Q: The target is a MoaD/ThiS family protein from a Verrucomicrobiae bacterium, and the sequence may be only one domain of it. The binder is a nanobody of 114 residues. Both are numbered sequentially along the chains shown.
Target sequence: MPQVTFSYTGQLANAAGTPEETLDLAEGALLRAALDDLASRYDGRWREMIFDDGGNVRSTVLIVLDGEQATGDKNAISLDGVRTVMLMTPIAGG
Starting nanobody: QVQLQESGGGLVQAGGSLRLSCAASGSTSSPDYMGWYRQAPGKQREFVAISIKGLLFYAGSVKGRFTISRDNAKNTVYLQMNSLEPEDTAVYYCNVFVGYDDYWGQGTQVTVSA

In silico complex, binder last:
């Protein structure tokens, strides 16, 4: 099973209780599926930082795959061949 | 308490340039990251550019046109915005993470006329 390391910065690390963790993912797994899995492991704060009220990944979330920023439709991002994912999202200021 | 001072916004014609700056004061430690977000009317706030862990990242829509830079001695982040387009019209917010908290500037309006 491919292993993907998710690293968190800022308040995401606080919400997860760890700066990083490793998931075993099926080949061809989508980032969205991994995010749903991670959201199920934490209380609602981690989920609220990643997903908006409509269940979409927030436009403020920065996604970096193996040191390269992912762009485009966040629901279509593949993790095939990816070893690391860095996630960052600031808390909205009001 | 950390305070952010933003400047550099305004009205500019398409093709023009603006330079935003944001100085962070009141912290005893260097920020983990400093960056820029923007919010157009009726839209959600979105990522523009960030300096984090010695690396620079840009939203795809601004890559090649905007340049973020950072002066760590002054805890100041800059956003050089070139080749501005009407779609860049938004309130631009400075974002700084220091002392385990995010801080946000009050926002500065950038308006790009056709």
């Amino acid at each position: 099973m491919p292993q993907v390391t998710f690293s968190y910065t800022g308040q995401l690390a606080n919400a997860a209780g760890t700066p990083e963790e490793t998931l075993d993912l099926a080949e061809g797994a989508l980032l969205r599926a991994a995010l749903d899995d991670l959201a199920s492991r934490y209380d609602g704060r981690w989920r609220e930082m990643i997903f908006d009220d409509g269940g979409n990944v927030r436009s403020t979330v920065l996604i970096v795959l193996d040191g390269e920023q992912a762009t485009g439709d966040k629901n279509a991002i593949s993790l095939d061949g990816v070893r690391t994912v860095m996630l960052m999202t600031p808390i909205a200021g009001g | 308490q950390v305070q952010l001072q933003e400047s550099g916004g305004g009205l500019v014609q398409a093709g023009g340039s603006l330079r935003l700056s944001c100085a962070a004061s009141g912290s005893t430690s260097s920020p983990d990251y400093m960056g820029w977000y923007r919010q157009a009317p009726g839209k959600q706030r979105e990522f523009v550019a960030i300096s984090i862990k010695g690396l620079l990242f840009y939203a795809g829509s601004v890559k090649g046109r905007f340049t973020i830079s950072r002066d760590n001695a002054k805890n100041t982040v800059y956003l050089q915005m070139n080749s501005l387009e009407p779609e860049d019209t938004a309130v631009y917010y400075c974002n700084v993470f220091v002392g385990y908290d995010d801080y946000w500037g009050q926002g500065t309006q950038v308006t790009v006329s056709a």
Which part of the target does the nanobody face?

A: MoaD and ThiS proteins are small sulfur carriers with a ubiquitin-like fold. The modelled site centers on strand residues: Ser7, Tyr8 and Thr9, then Leu62 and Val64, then Met86 and Met88. Around them lie Gly10, Gln11 and Asn14 on one side, a loop with Gly67, Glu68 and Gln69, and the tail from Pro90 to Gly93. So the site offers a greasy middle with polar groups and exposed backbone at its edges. Effects on binding here are estimated from modelled structures, and no experiment has tested them.

Q: The starting design is the first lead. What is the verdict on a triple mutant with Ile50Trp and Phe57Lys in CDR2 and Asp101Ser in CDR3?

A: Detrimental, by prediction, so the starting design remains the current lead. In that lead, Ile50 rests against the target's Met88, Phe57 covers Leu62, Val64 and Met86, and Asp101 makes only marginal contact with Gln11. The mutant gives no reliable pose, so its new contacts can't be read. Placing a charged lysine over a greasy patch is a likely problem, but the three replacements aren't separated.

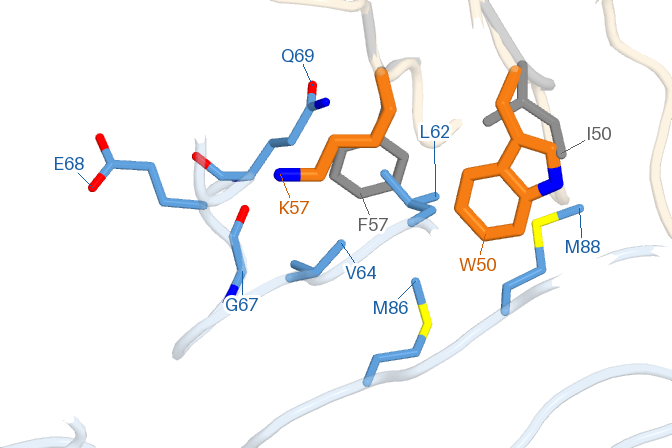
Ile50Trp and Phe57Lys laid onto the earlier design's pose, near target residues Leu62, Val64, Met86 and Met88; the old side chains are gray, the new ones orange and the target's residues blue. These views use one predicted model apiece and draw its polar contacts as dashes; a bond that most other predictions lack is treated as absent in the text.

Q: Does pairing Ile52Gln in CDR2 with Phe97His in CDR3 weaken binding?

A: Yes, it is predicted to, and the lead is unchanged. Ile52 touches the target's Thr9, while Phe97 lies against Gly10 and Gln11. With both replaced, the model no longer settles on a dependable pose. Both replacements swap a greasy side chain for a more polar one, which probably costs nonpolar contact, though the pair can't show which matters more.

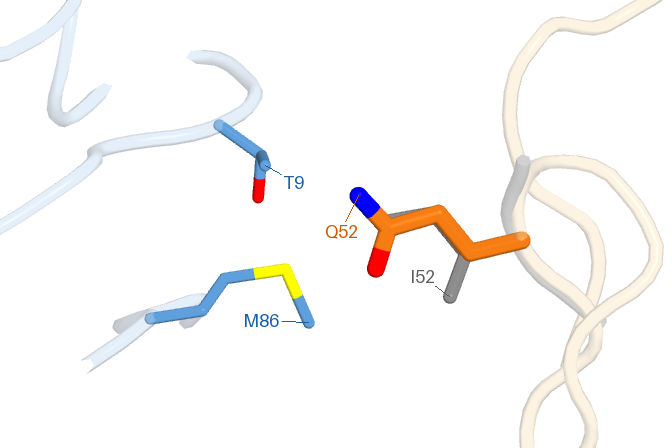
Ile52Gln laid onto the earlier design's pose, beside target residues Thr9 and Met86.

Q: Is Tyr58Phe, in CDR2, likely to hurt the interaction with the target?

A: No, the interaction is expected to stay about the same. The replacement isn't carried forward. Residue 58 reaches the target's Gln69 through its own backbone, and that hydrogen bond is present before and after. Phenylalanine only lacks tyrosine's hydroxyl, which has no listed contact with the target, so its loss plausibly matters little.

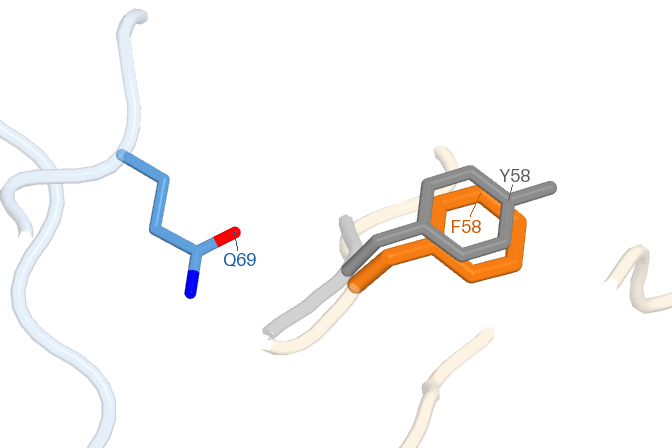
Tyr58Phe beside the target's Gln69.

Q: Verdict on Tyr33His in CDR1, combined with Phe57Tyr and Ala59Met in CDR2?

A: Detrimental, according to the model, and the starting design still leads. Before the change, Tyr33 sits against Met88, Phe57 covers Leu62, Val64 and Met86, and Ala59 only grazes Gln69. The mutant has no trustworthy pose to compare. One possible reason is that histidine and tyrosine bring more polarity to places that face greasy residues, but the blame can't be divided among the three.

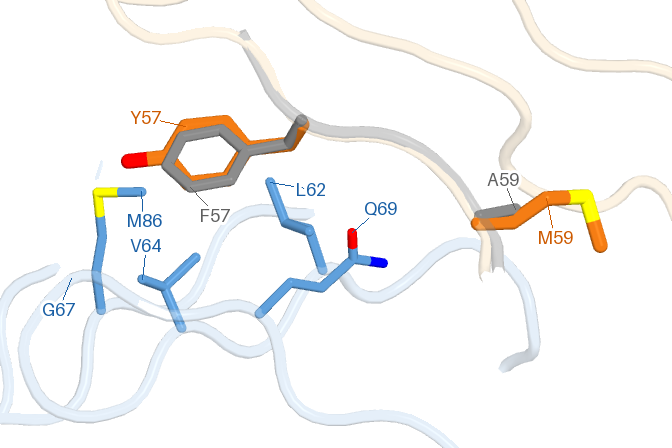
Phe57Tyr and Ala59Met laid onto the earlier design's pose, near target residues Leu62, Val64, Gln69 and Met86.

Q: Does Tyr33Asn on its own weaken binding?

A: Yes, the prediction is weaker binding, and the lead stays put. This mutant tests position 33 alone. Tyr33 lies against the target's Met88, and with asparagine there the model loses a confident pose. Asparagine is smaller, polar and has no aromatic ring, so it probably can't replace tyrosine's broad contact with methionine.

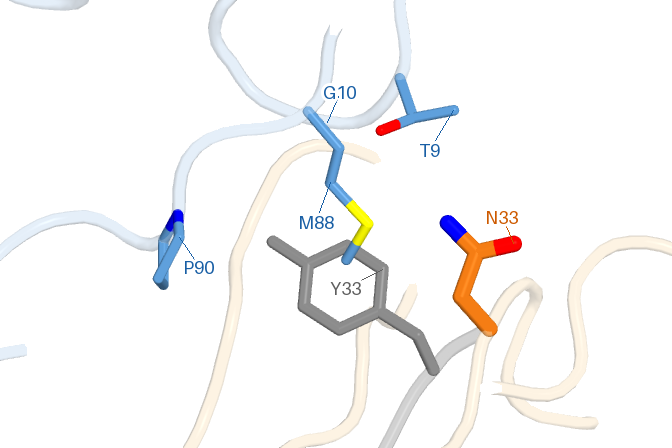
Tyr33Asn near target residues Thr9, Gly10, Met88 and Pro90.

Q: Is the pair Asp32Glu in CDR1 and Tyr100Asp in CDR3 likely to hurt the interaction?

A: No, it is expected to help, and this double mutant becomes the current lead. Asp32 has no steady contact with the target, whereas Glu32 places a side-chain hydrogen bond on the backbone of Gly10. At position 100, the binder's backbone keeps its hydrogen bond to Gln11, and the new aspartate also bonds to Asn14. Glutamate's longer side chain may be what lets it reach Gly10. The two replacements arrive together, so neither can claim the gain.

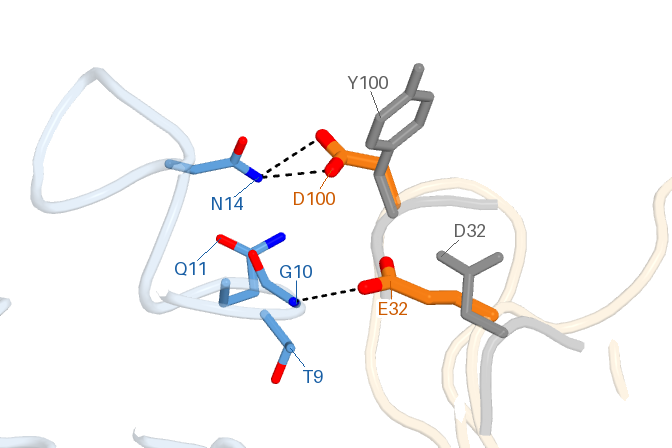
Asp32Glu and Tyr100Asp near target residues Thr9, Gly10, Gln11 and Asn14.

Q: With Glu32 in the lead, what is the verdict on Glu32Tyr?

A: Detrimental, and by a wide margin in the predictions. Glu32 stays. Its side chain holds the backbone of Gly10 through a hydrogen bond, and the tyrosine mutant has no reliable pose. Tyrosine is bulkier and uncharged, so it likely fails to stand in for the acid here.

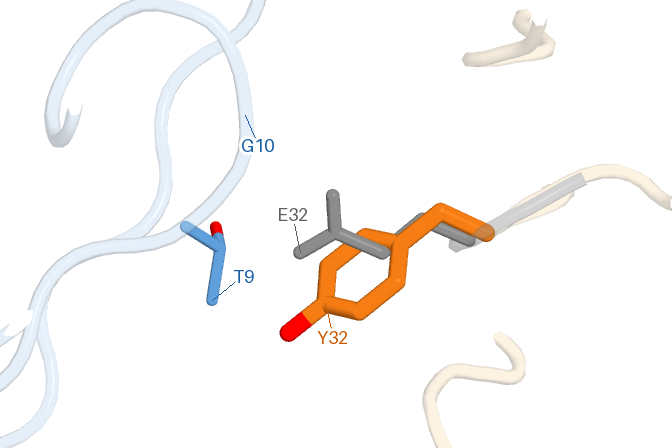
Glu32Tyr laid onto the earlier design's pose, beside target residues Thr9 and Gly10.

Q: Does Asp102Asn, in CDR3, weaken binding?

A: Yes, by prediction, so Asp102 is kept. Asp102 touches Pro90, and its side chain hydrogen-bonds to the backbone of Ile91. Asn102 still touches Pro90 but bonds to that residue's backbone instead. Nearby, the binder's Asn95 loses its contact with Pro90, and Trp104 loses both its hydrogen bond to the backbone of Ile91 and its contact with Gly93. The replacement removes a negative charge at nearly the same size, which suggests that the charge helps hold this arrangement.

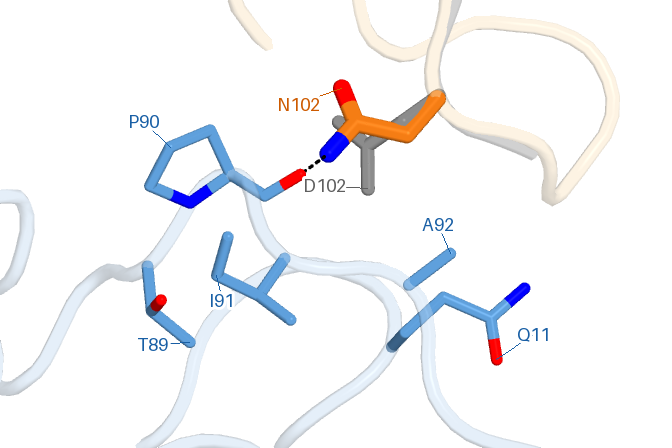
Asp102Asn near target residues Pro90, Ile91 and Ala92.

Q: Is a triple mutant with Ile52Val and Phe57Ile in CDR2 and Asp101Asn in CDR3 likely to hurt the interaction?

A: No, it is predicted to improve it, and all three replacements join the current lead. Ile52 touches Thr9, while Val52 meets Met86 and Met88. Phe57 spans Leu62, Val64 and Met86, while Ile57 keeps only Val64. Residue 101 remains at the margin, near Gln11. Elsewhere, the binder's Lys53 gains side-chain hydrogen bonds to Ser7 and to the backbone of Tyr8, and Glu32 now touches Thr9. There are losses too: Tyr37 leaves Thr60, Arg45 loses its backbone hydrogen bond to Ser59, and Asp100 loses Asn14. Smaller greasy side chains may let CDR2 sit differently, but the three effects aren't separated.

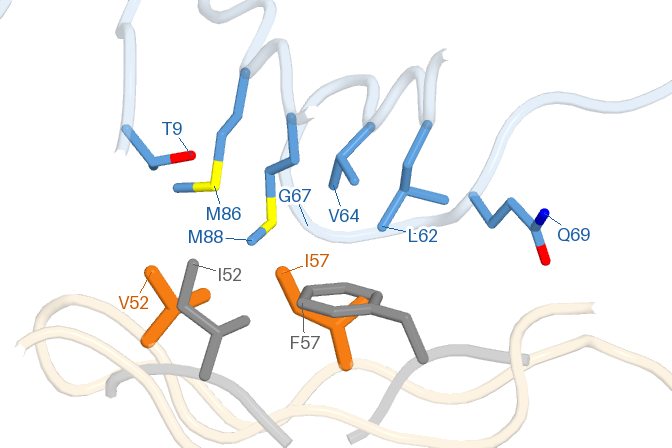
Ile52Val and Phe57Ile near target residues Thr9, Val64, Met86 and Met88.

Q: Verdict on Phe97Trp in CDR3?

A: Detrimental, the model suggests, and Phe97 stays in the lead. Both side chains lie against Gly10 and Gln11, so the direct contact survives. What disappears is the hydrogen bond from Asp100's backbone to Gln11. Tryptophan's extra bulk may disturb the neighboring loop, even though it is also aromatic.

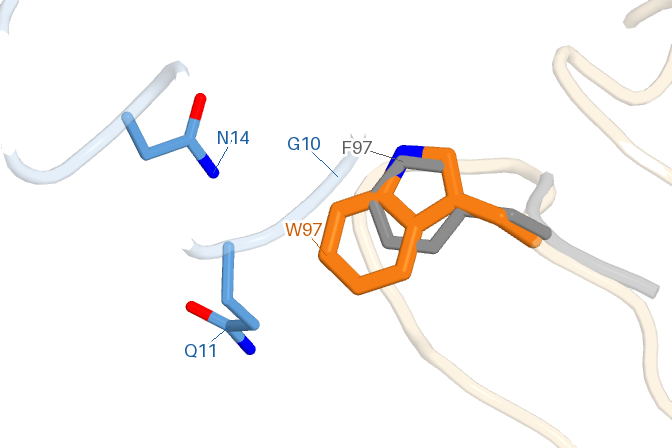
Phe97Trp near target residues Gly10, Gln11 and Asn14.

Q: Does combining Ile50Ser in CDR2 with Asp102Trp in CDR3 weaken binding?

A: Yes, and the predicted loss is large. The lead doesn't change. Ile50 rests on Met88 and Asp102 on Pro90 beforehand, and the mutant yields no confident pose. Serine gives up most of isoleucine's greasy surface, while tryptophan replaces a small acid with a large, uncharged ring. Either could contribute, and this pair can't tell them apart.

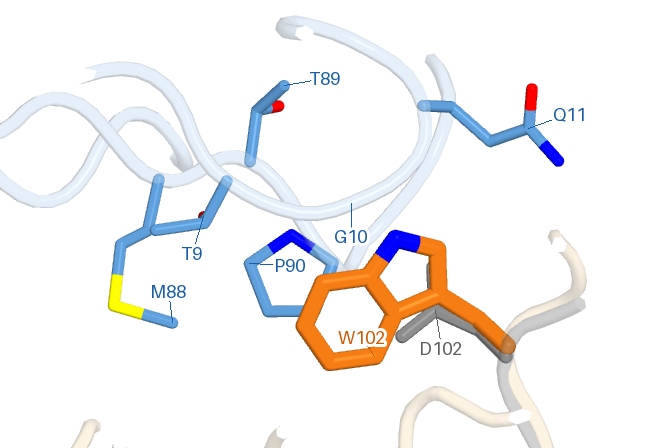
Asp102Trp laid onto the earlier design's pose, near target residues Gln11, Met88 and Pro90.

Q: Is Glu32Asp, made together with Ile57Leu, likely to hurt the interaction?

A: Yes, it likely does, so Glu32 and Ile57 are retained. Glu32 touches Thr9 and bonds to the backbone of Gly10, and Asp32 has no steady contact with the target. Leu57 keeps Val64 and adds Gln69. Other gains are a backbone hydrogen bond from Tyr58 to Gln69 and a contact between Trp104 and Gly93. Against these, Val52 leaves Met86, Lys53 loses its bond to Ser7, and Lys63 loses a salt bridge with Glu68. Aspartate's shorter side chain plausibly explains the lost reach at 32, but the overall decline belongs to the pair.

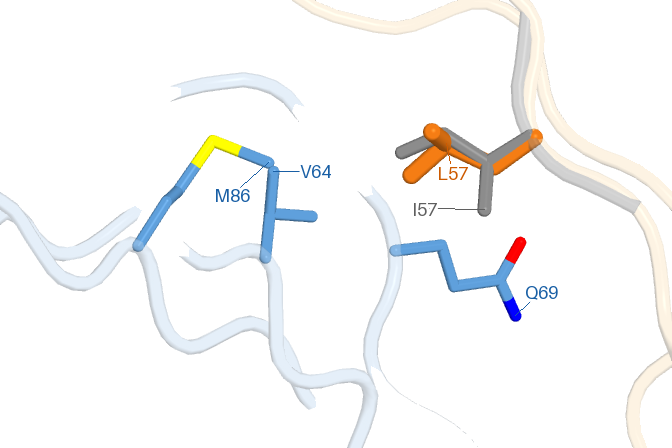
Ile57Leu near target residues Val64, Gln69 and Met86, with the old binder laid onto the new pose.

Q: What is the verdict on Ile50Phe, Phe97Tyr and Asp100Asn together?

A: Detrimental, by prediction, and none of the three is adopted. The contacts at the replaced positions look the same: residue 50 on Met88, residue 97 on Gly10 and Gln11, and residue 100 bonding to Gln11 through its backbone. Asp102 even gains contact with Ile91, though Val52 loses Met88. These contacts don't clearly explain the decline, and the mutant doesn't show which replacement causes it.

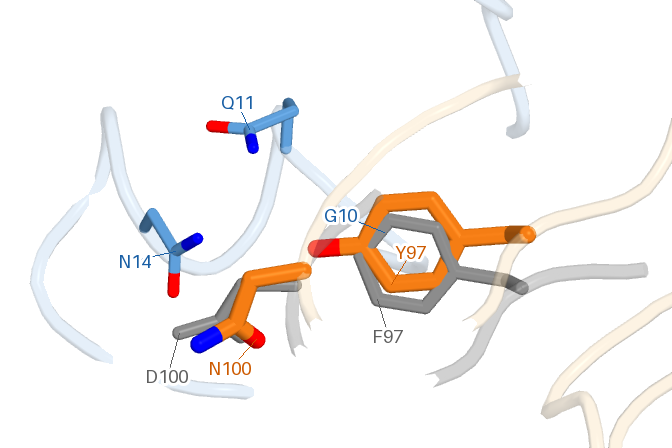
Phe97Tyr and Asp100Asn near target residues Gly10, Gln11 and Asn14.

Q: Does the triple mutant Tyr33Lys, Asp100His and Asn101His weaken binding?

A: Yes, much weaker binding is predicted, and the lead holds. In it, Tyr33 touches Thr9, Met88 and Pro90, Asp100's backbone bonds to Gln11, and Asn101 sits at the edge of the contact. The mutant has no dependable pose. Lysine trades an aromatic ring for a flexible charged chain, which is a poor match for Met88 and Pro90 and may be part of the trouble, but the histidines change at the same time.

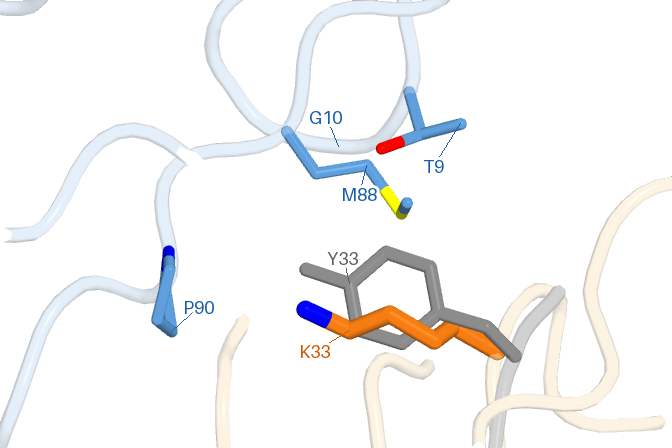
Tyr33Lys near target residues Thr9, Gly10, Met88 and Pro90.

Q: Is the CDR3 pair Asn95Pro and Asp100Leu likely to hurt the interaction?

A: Yes, severely, according to the predictions, so both original residues stay. Asn95 makes a slight contact with Pro90, and Asp100's backbone bonds to Gln11. No reliable pose remains after the change. Proline is rigid and may restrict the loop, while leucine removes a charge, but the two effects can't be told apart.

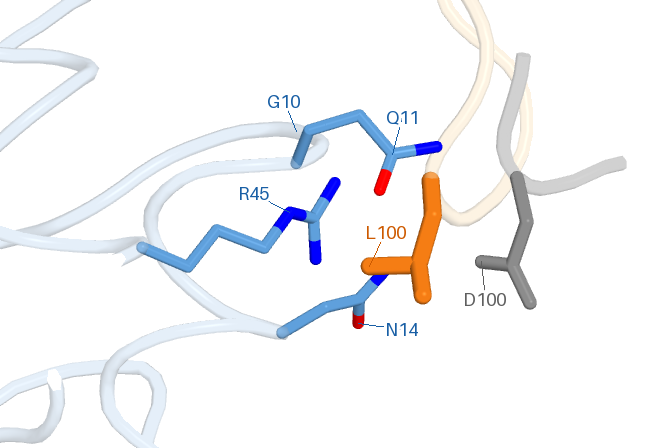
Asp100Leu laid onto the earlier design's pose, near target residues Gly10, Gln11, Asn14 and Arg45.

Q: Verdict on Ile50Thr, tested alone?

A: Beneficial, by prediction, and Thr50 enters the current lead. Residue 50 touches Met88 before and after. The listed gains are elsewhere: Asp102 now touches Ile91, and Trp104 touches Ala92. Threonine is smaller and more polar than isoleucine but keeps a methyl group, which may be enough for Met88. How this change leads to the new contacts near the tail isn't clear.

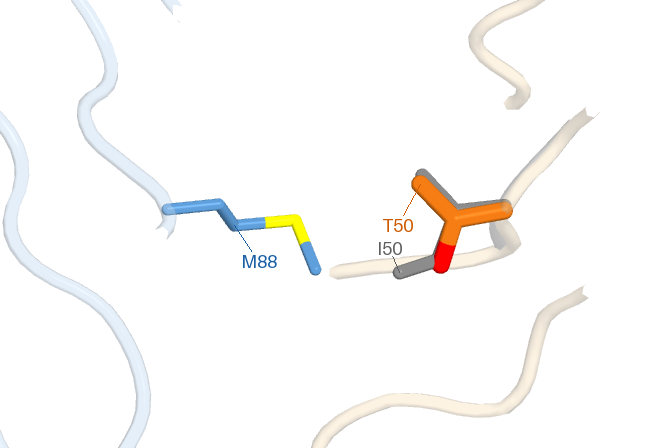
Ile50Thr beside the target's Met88.

Q: Does Phe97Ile weaken binding?

A: Yes, by a large predicted margin, so Phe97 remains. It lies against Gly10 and Gln11, and with isoleucine the confident pose is gone. Isoleucine is greasy but has no ring, so nonpolar character alone is probably not enough here.

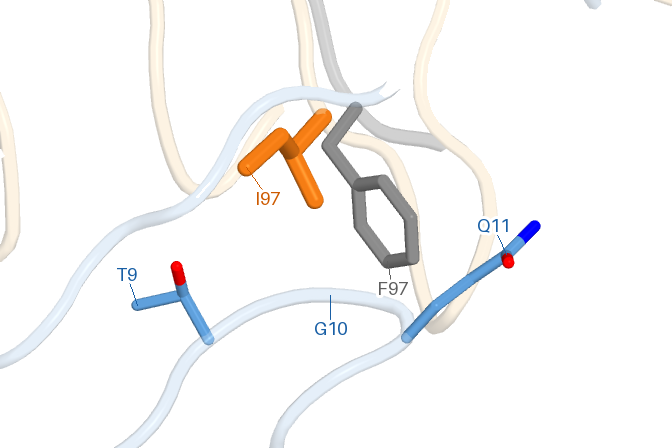
Phe97Ile near target residues Thr9, Gly10 and Gln11.

Q: Which design finishes as the overall best?

A: The lead with Thr50 does. Compared with the start, it carries Asp32Glu, Ile50Thr, Ile52Val, Phe57Ile, Tyr100Asp and Asp101Asn. It is predicted to bind far better than the starting design, with moderate confidence in its modelled interface.
Final nanobody: QVQLQESGGGLVQAGGSLRLSCAASGSTSSPEYMGWYRQAPGKQREFVATSVKGLLIYAGSVKGRFTISRDNAKNTVYLQMNSLEPEDTAVYYCNVFVGDNDYWGQGTQVTVSA

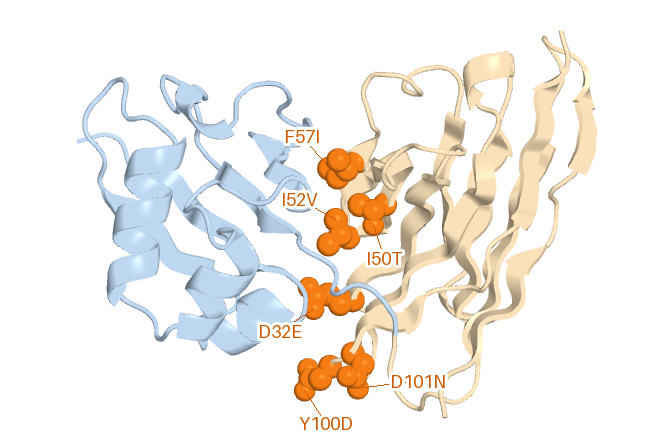
The whole final complex, with the target pale blue, the binder pale orange and the side chains that differ from the start shown as orange spheres.

Q: What does this target want from a binder?

A: The predictions favor an aromatic residue at two binder positions. Tyr33 covers Thr9, Met88 and Pro90, and asparagine alone is worse there. Phe97 sits on Gly10 and Gln11, where tryptophan alone is worse and isoleucine far worse.

They also favor acids at the edges. Glu32 reaches the backbone of Gly10, and tyrosine in its place is far worse. Asp102 serves the tail at Pro90 and Ile91, and even the close mimic asparagine is worse. Asp100 belongs to the lead, but its own share is unproven because it always changes in company.

In CDR2, modest side chains do best: Thr50 on Met88, Val52 on Met86 and Met88, and Ile57 on Val64 and Gly67. Only threonine's benefit is isolated. Larger, charged or more polar replacements in this stretch appear in losing combinations, so they are cautions rather than proven faults. Tyr58 tolerates losing its hydroxyl.

Lys53, Lys63 and Trp104 also make contacts in the final model, with Ser7 and Tyr8, with Glu68, and with the tail, respectively. None of them is ever replaced, so keeping them is sensible but untested. In short, the predictions favor keeping the two aromatics and the acids at 32 and 102, fitting compact side chains over the methionines, and changing one position at a time when the cause matters.